Nanobody edits against a FeS cluster biogenesis domain-containing protein

Target: MVKMTIEADALNLLEKRGYSKFPLLLIVDGGGGDYSIEGGSCSLGADYSIIALDTRQTDSRYPIEIQTNTDLKIYTSDYDLAFLGDNLVLYIKDTTLHLRNDGGLLTGNVKLAKASDIAEAAKRGQLYDKNC

Starting nanobody: QVQLVESGGGLVQAGGSLRLSCTASGRSISTYAMAWFRQAPGKERDRVSAIAADGSLTWYHDSVKGRFTISRDNAKNTVYLQMNSLKPEDTAVYYCAAIAKYVTTPGETSYYWGQGTQVTVSS

Predicted starting complex, target first:
């Protein structure tokens, strides 16, 4: 079972930017896939992203719920879980959103995106969703 | 369907090194995350290390950080675990796993497993 503590400043950021209305995904984005925000190249380093879905409907491809200290509903997959480790913490430092686990920092810049915005971008530049 | 075969296990003295290999067949691993798990007697199977499909991100359990290195060679359809500074507590059956990015059928796992290779570290 994956657990994540969301510190108050990080929760406030998510709420302020409209990330509290619908389910969220926590993913590792190395390019490709329906929720990738990486531009143009599969060879870019992987990033961690929080994706807001655009309805209350969950995505069955991400069936694992991350247990948090908040009312947010956050999901991930077995693929992404391989890179998350234990006892995640989402927090603000130096004005950016950070993610760490028991082993240390995972990223100092958690990306935020809404699924509808990603889908709209994909229609215009279809290569990013299908083939990097 | 991907099939995974581990090799490189064996008996080694504490402080020694082993290199595990996992060769895939049936499909390219280029779209799979690859991971190593281990299961010691009487314990659950634990994640040891993982590497993203393109190799851009690795993950290590705290108990092995600095001693183990995961790598992949997509051209050879193979993933490796270099294990250095081995300790008796590293004794376990080591399993290679391929992790599919999506599972579209509820209740199905996204993992494909090898048969395992025994690593025994004597004091």
């Amino acid at each position: 079972m994956v657990k994540m503590t969301i510190e108050a400043d990080a929760l406030n950021l998510l709420e302020k930017r409209g990330y509290s209305k619908f389910p969220l995904l926590l993913i590792v984005d190395g390019g490709g896939g329906d929720y990738s925000i990486e531009g143009g190249s599969c060879s870019l380093g992987a990033d961690y992203s929080i994706i807001a879905l655009d309805t209350r409907q969950t995505d069955s491809r991400y069936p694992i719920e991350i247990q948090t200290n908040t009312d947010l509903k956050i999901y991930t997959s077995d693929y992404d879980l391989a890179f998350l480790g234990d006892n995640l913490v989402l927090y603000i430092k130096d004005t950016t959103l950070h993610l760490r686990n028991d082993g240390g920092l995972l990223t100092g810049n958690v990306k935020l995106a809404k699924a509808s915005d990603i889908a709209e971008a994909a229609k215009r530049g279809q290569l990013y969703d299908k083939n990097c | 369907q991907v099939q995974l075969v581990e090799s490189g296990g064996g008996l080694v003295q504490a402080g020694g090194s082993l290199r595990l290999s996992c060769t895939a067949s049936g499909r390219s691993i280029s779209t799979y995350a690859m991971a190593w798990f281990r299961q010691a007697p009487g314990k659950e199977r634990d994640r040891v290390s993982a590497i993203a499909a393109d190799g851009s991100l690795t993950w290590y359990h705290d108990s092995v950080k600095g001693r183990f290195t995961i790598s992949r060679d997509n051209a050879k359809n193979t993933v490796y675990l270099q294990m250095n500074s081995l300790k008796p507590e590293d004794t376990a059956v080591y399993y290679c796993a391929a992790i599919a990015k999506y599972v579209t059928t509820p209740g199905e796992t996204s993992y494909y497993w090898g048969q395992g290779t025994q690593v025994t570290v004597s004091s």

All structures and outcomes are computed rather than measured, with each effect drawn from comparing predicted interfaces.

Problem: What happens to predicted binding if we make L57D and V103P in the starting nanobody (numbered sequentially)?

Solution: It gets weaker, so the start remains the template, the best design so far. In CDR2, L57 rests against target V28, A46, Y48 and F83, while CDR3's V103 only grazes target R61. The variant cannot be placed reliably. A charge in that hydrophobic patch is a likely cause, though neither edit is tested alone.

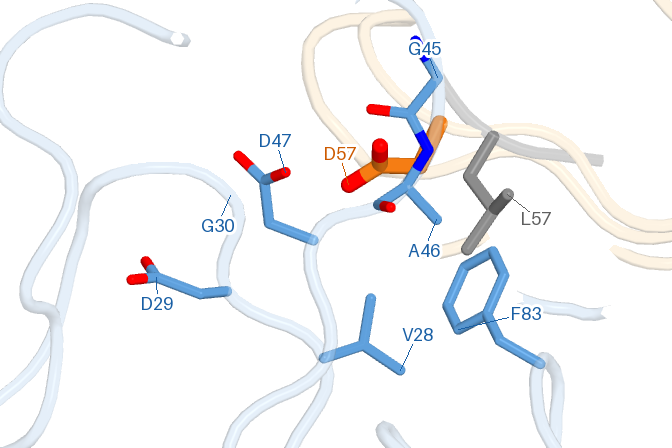
L57D near target V28, A46 and F83, with the old side chain gray, the new one orange and target residues blue. Dashes in these pictures mark polar contacts in a single prediction; the text follows the consensus of the predictions, so the two can differ.

Problem: With D54N and L57N, would you expect a stronger or weaker binder?

Solution: Weaker, by prediction, with no dependable binding arrangement. CDR2's D54 only brushes target G30, so suspicion falls on position 57, where even a neutral amide may be too polar to replace leucine.

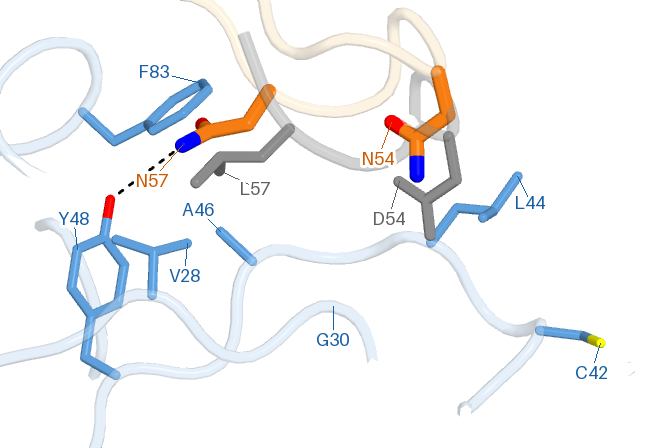
D54N and L57N near target V28, G30, Y48 and F83.

Problem: True or false: K101F with Y102D is predicted to favor binding.

Solution: False; the pair should disfavor it. In the template's CDR3, K101 lies against target Y79, and Y102 meets target R61 and Y62 while hydrogen bonding to the backbone of target D34. The variant's placement is uncertain, but trading a ring for an acid near D34 could be costly.

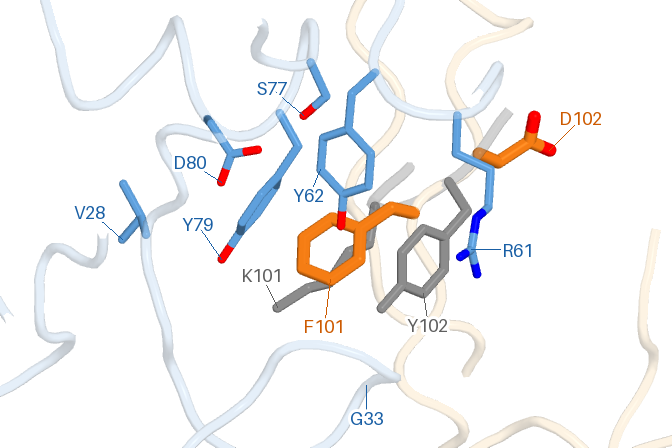
K101F and Y102D near target R61, Y62 and Y79.

Problem: Relative to the template, would A33T with L57P be expected to raise or lower binding?

Solution: Lower it, most likely. CDR1's A33 sits against target Y79 and F83. Threonine may crowd those rings, while proline at 57 lacks leucine's reach and constrains the backbone. No trustworthy complex emerges to distinguish these explanations.

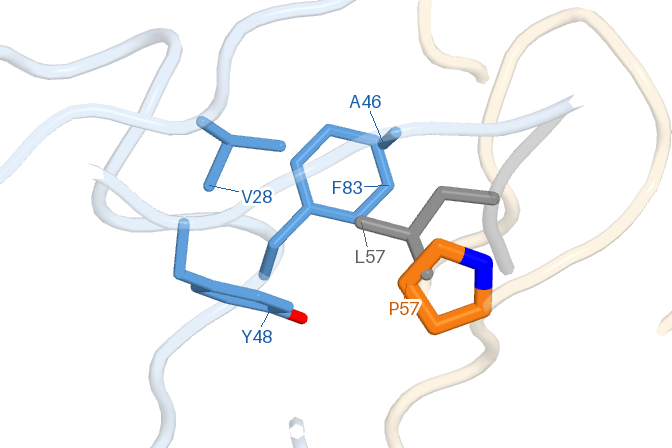
L57P near target V28, A46, Y48 and F83.

Problem: What happens to modelled binding if we go with A50E?

Solution: It weakens. CDR2's A50 nestles against target A82 and F83, and the variant finds no convincing fit. Glutamate is probably too large and too charged for this nonpolar spot.

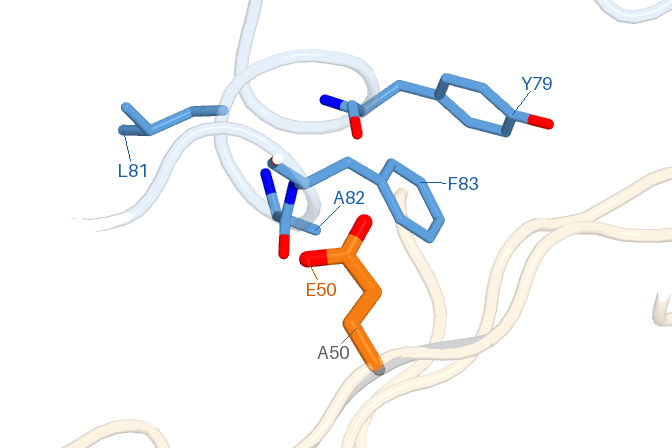
A50E, overlaid on the template's pose, near target A82 and F83.

Problem: If A53P and E108D were made, would you predict a stronger or weaker binder?

Solution: Stronger, in the model, and this variant becomes the template. CDR2 position 53 trades a backbone hydrogen bond to target Y79 for proline packing against it, and binder I99 loses contact with target D78. CDR3 position 108 makes no lasting contact in either form. Proline may steady the loop, but its contribution is not isolated.

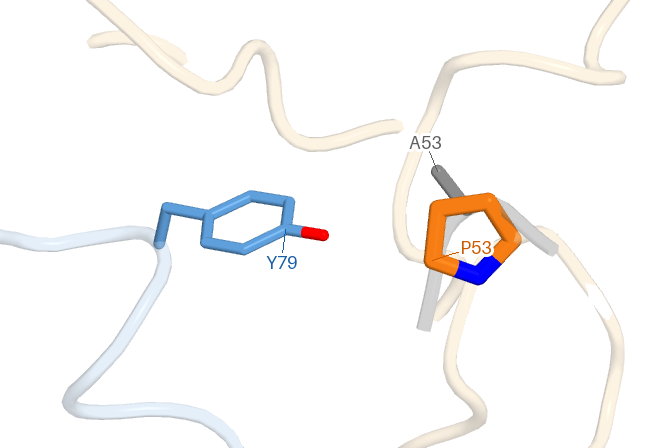
A53P beside target Y79.

Problem: True or false: relative to the template, S110N with Y111N should favor binding.

Solution: False; predicted binding declines. In CDR3, position 110 skims target D78 before and after, while 111 switches from packing against it to hydrogen bonding. Framework R47 leaves target A82 for a hydrogen bond to target G85's backbone and a salt bridge with target D86, and binder D62 meets target G103. These gains may not repay the lost packing.

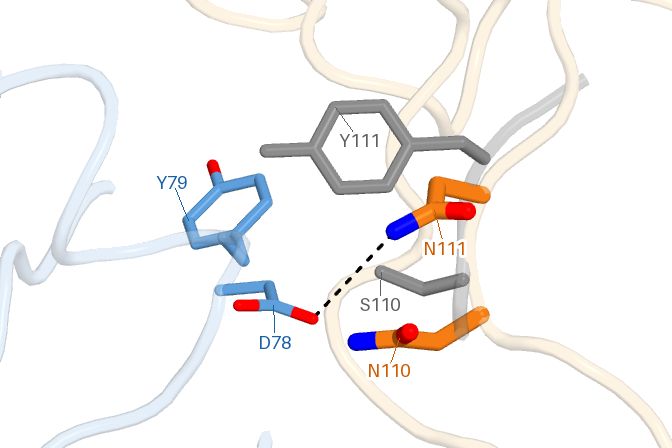
S110N and Y111N near target D78 and Y79.

Problem: Would A100H with Y102N be expected to raise or lower binding?

Solution: Lower it, most likely. CDR3 position 100 hardly reaches target Y79 either way. N102 keeps no steady contact where tyrosine leaned on target R61 and Y62, suggesting that asparagine is too short.

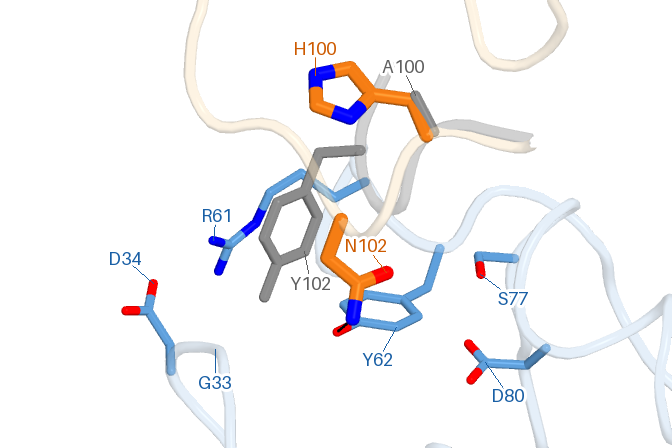
A100H and Y102N near target D34, R61 and Y62.

Problem: What happens to predicted binding with A52L?

Solution: It improves greatly, and A52L joins the template. Alanine at this CDR2 position touches only target F83, whereas leucine also reaches target V28 and Y79, probably filling spare hydrophobic space. Binder R47 exchanges target A82 for a salt bridge with target D86, binder D62 meets target G103, and binder S56 loses its hydrogen bond to target A46's backbone.

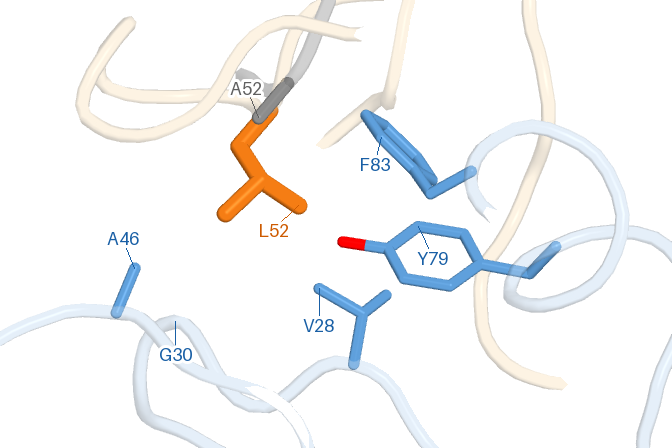
A52L near target V28, Y79 and F83.

Problem: Would you expect L57Q with A100Y to give a stronger or weaker binder?

Solution: Much weaker, as modelled, with no reliable placement. Glutamine brings a polar group to L57's hydrophobic patch, and tyrosine adds bulk where A100 just grazes target Y79. Either could matter, though the result echoes the earlier variants that replace L57.

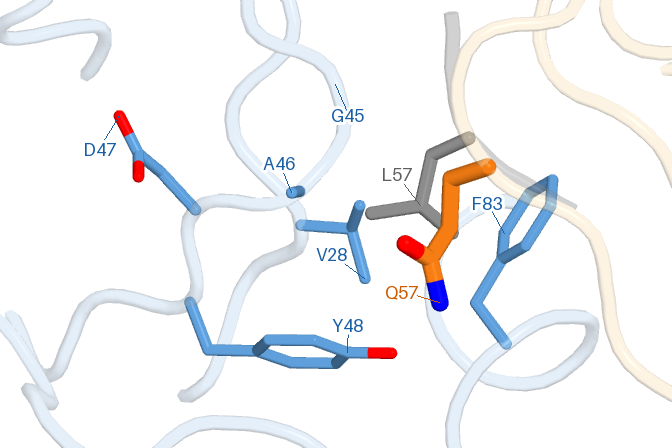
L57Q near target V28, A46, Y48 and F83.

Problem: True or false: Y102F with S110V is predicted to favor binding.

Solution: False; the pair should strongly disfavor it. Both edits remove hydroxyls, from residues that hydrogen bond to target Y62 and D78 respectively. Losing those bonds is a plausible cause, but the variant's geometry is too uncertain to confirm it.

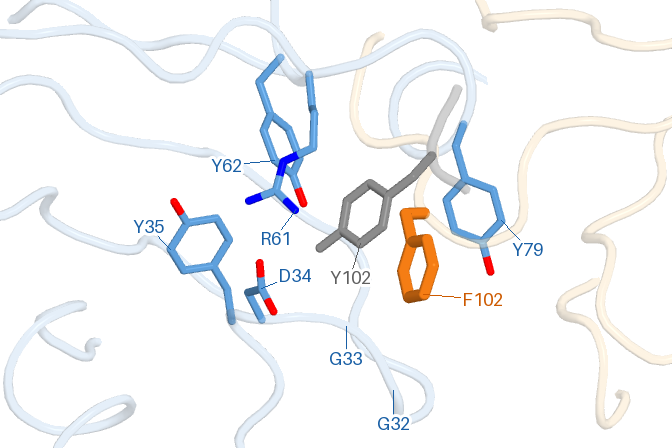
Y102F, overlaid on the template's pose, near target D34, R61 and Y62.

Problem: Relative to the template, would Y102L be expected to raise or lower binding?

Solution: Lower it, most likely. Leucine still touches target R61 but gives up both packing and hydrogen bonding with target Y62. A new hydrogen bond from binder K101 to target G32's backbone apparently does not compensate.

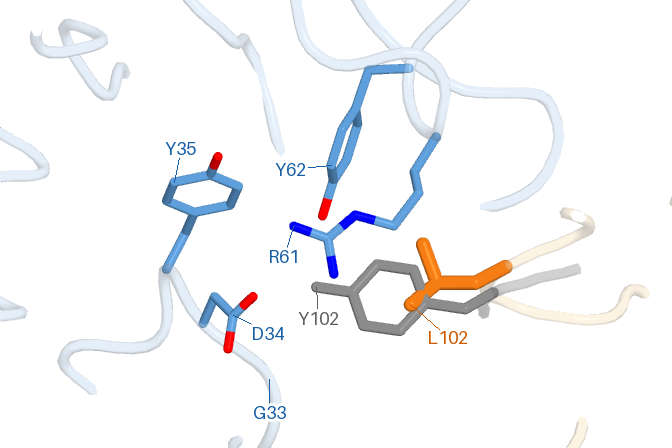
Y102L near target R61 and Y62.

Problem: What happens to computed binding if we go with P53N?

Solution: It gets much weaker. Proline only lightly touches target Y79 in this template, and asparagine hydrogen bonds to it. Binder I99 regains target D78, but binder R47 returns from target D86 to A82, and binder D62 loses target G103. Proline's value may therefore lie in shaping CDR2.

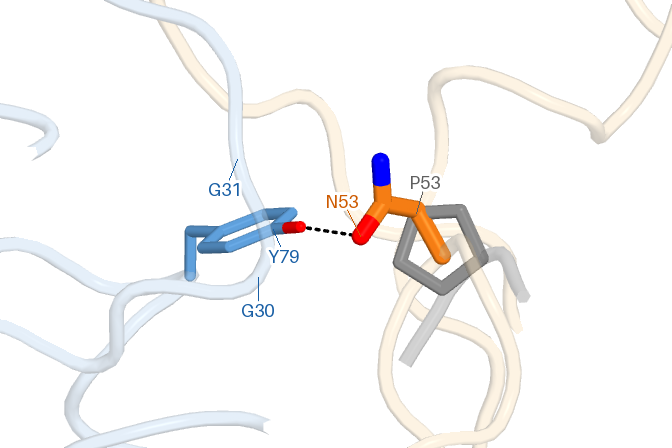
P53N near target G30, G31 and Y79.

Problem: If S110Y and Y111I were made, would you predict a stronger or weaker binder?

Solution: Stronger, by prediction, and both enter the template. Position 110 gives up a hydrogen bond to target D78 and merely brushes target R61, while I111 keeps the packing against D78. Binder I99 also reaches D78, and binder R47 gains target L81. Better packing may outweigh the lost bond, though neither edit can take sole credit.

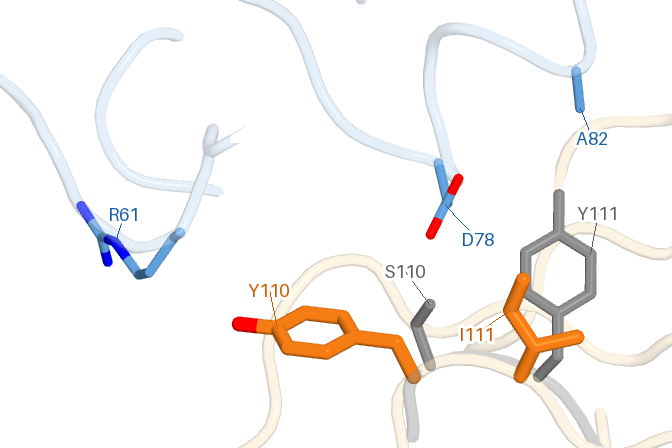
S110Y and Y111I near target R61, D78 and A82.

Problem: True or false: relative to the template, K101N should favor binding.

Solution: False; predicted binding falls sharply. Both residues lie against target Y79, so the contacts do not explain the drop. Lysine's long, positively charged side chain may simply suit an aromatic ring better.

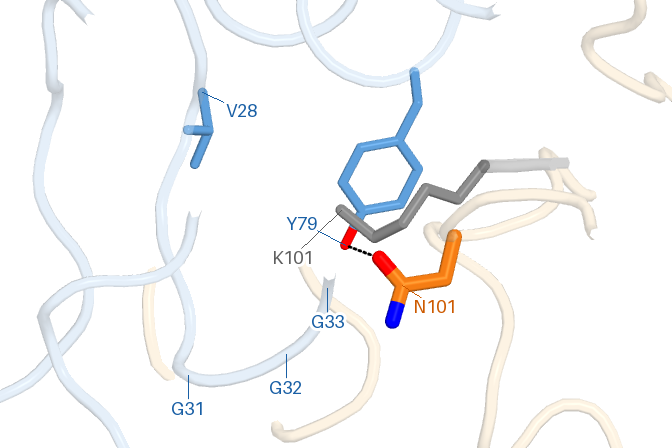
K101N near target G32 and Y79.

Problem: Would Y102P be expected to raise or lower binding?

Solution: Lower it, most likely by a lot. Proline retains target R61 and Y62 and adds target S77 and Y79, while binder D62 gains target D102. However, tyrosine's contact with target G33 disappears, as do its hydrogen bonds to target Y62 and the D34 backbone. Packing seems a poor substitute, and proline may also distort CDR3.

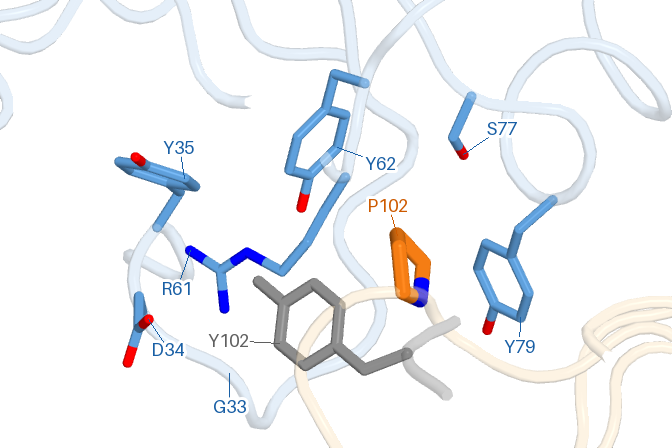
Y102P near target R61, Y62, S77 and Y79.

Problem: What happens to predicted binding with L57F and Y102R?

Solution: It gets much weaker. F57 keeps leucine's partners and adds target Y48, but binder L52 loses target V28, perhaps through crowding. R102 replaces tyrosine's contacts with a salt bridge to target D34, while bringing positive charge close to target R61. Either edit could be responsible.

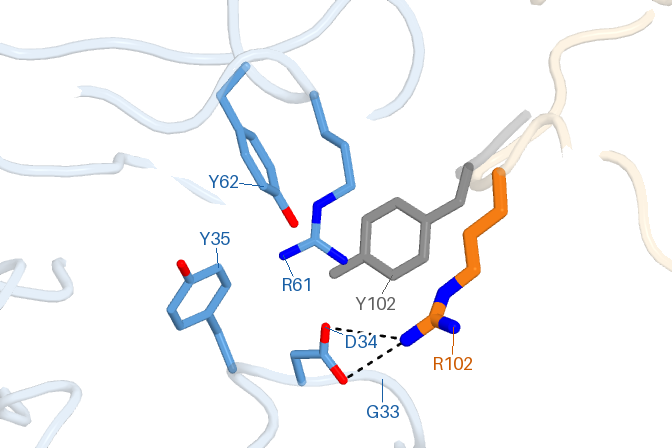
Y102R near target D34, R61 and Y62.

The best design carries A52L, A53P, E108D, S110Y and Y111I. Its interface is modelled with confidence, and it is predicted to bind far better than the start.

Final nanobody: QVQLVESGGGLVQAGGSLRLSCTASGRSISTYAMAWFRQAPGKERDRVSAILPDGSLTWYHDSVKGRFTISRDNAKNTVYLQMNSLKPEDTAVYYCAAIAKYVTTPGDTYIYWGQGTQVTVSS

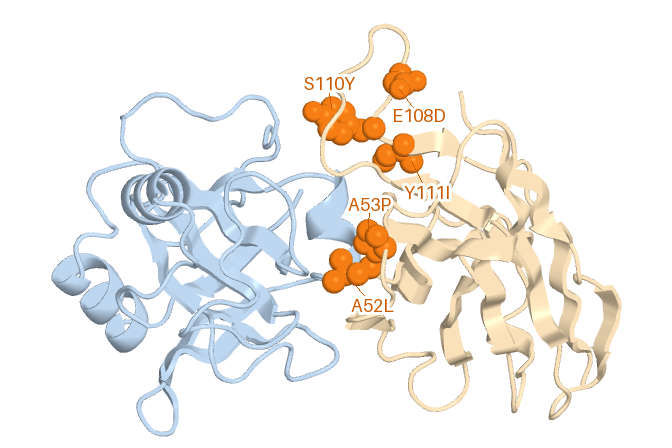
The final complex, with the target pale blue, the binder pale orange and side chains that differ from the start as orange spheres.

The predictions favor a binder that covers target V28, Y79 and F83 with well-fitted nonpolar side chains: leucines at 52 and 57, small alanines at 33 and 50, and W59, with proline at 53. Enlarging position 52 to leucine is the clearest single gain.

In CDR3, they favor lysine at 101 against target Y79, tyrosine at 102 for both packing and hydrogen bonding near target D34, R61 and Y62, and Y110 paired with I111, which joins I99 against target D78. From the framework, R47 pairs with target D86, while D62 and K65 meet target G103.

They argue against polar residues or proline at 57, although these appear only in paired edits, and against glutamate at 50, asparagine at 53 or 101, and every tested replacement of Y102. A new hydrogen bond or salt bridge does not by itself signal better predicted binding.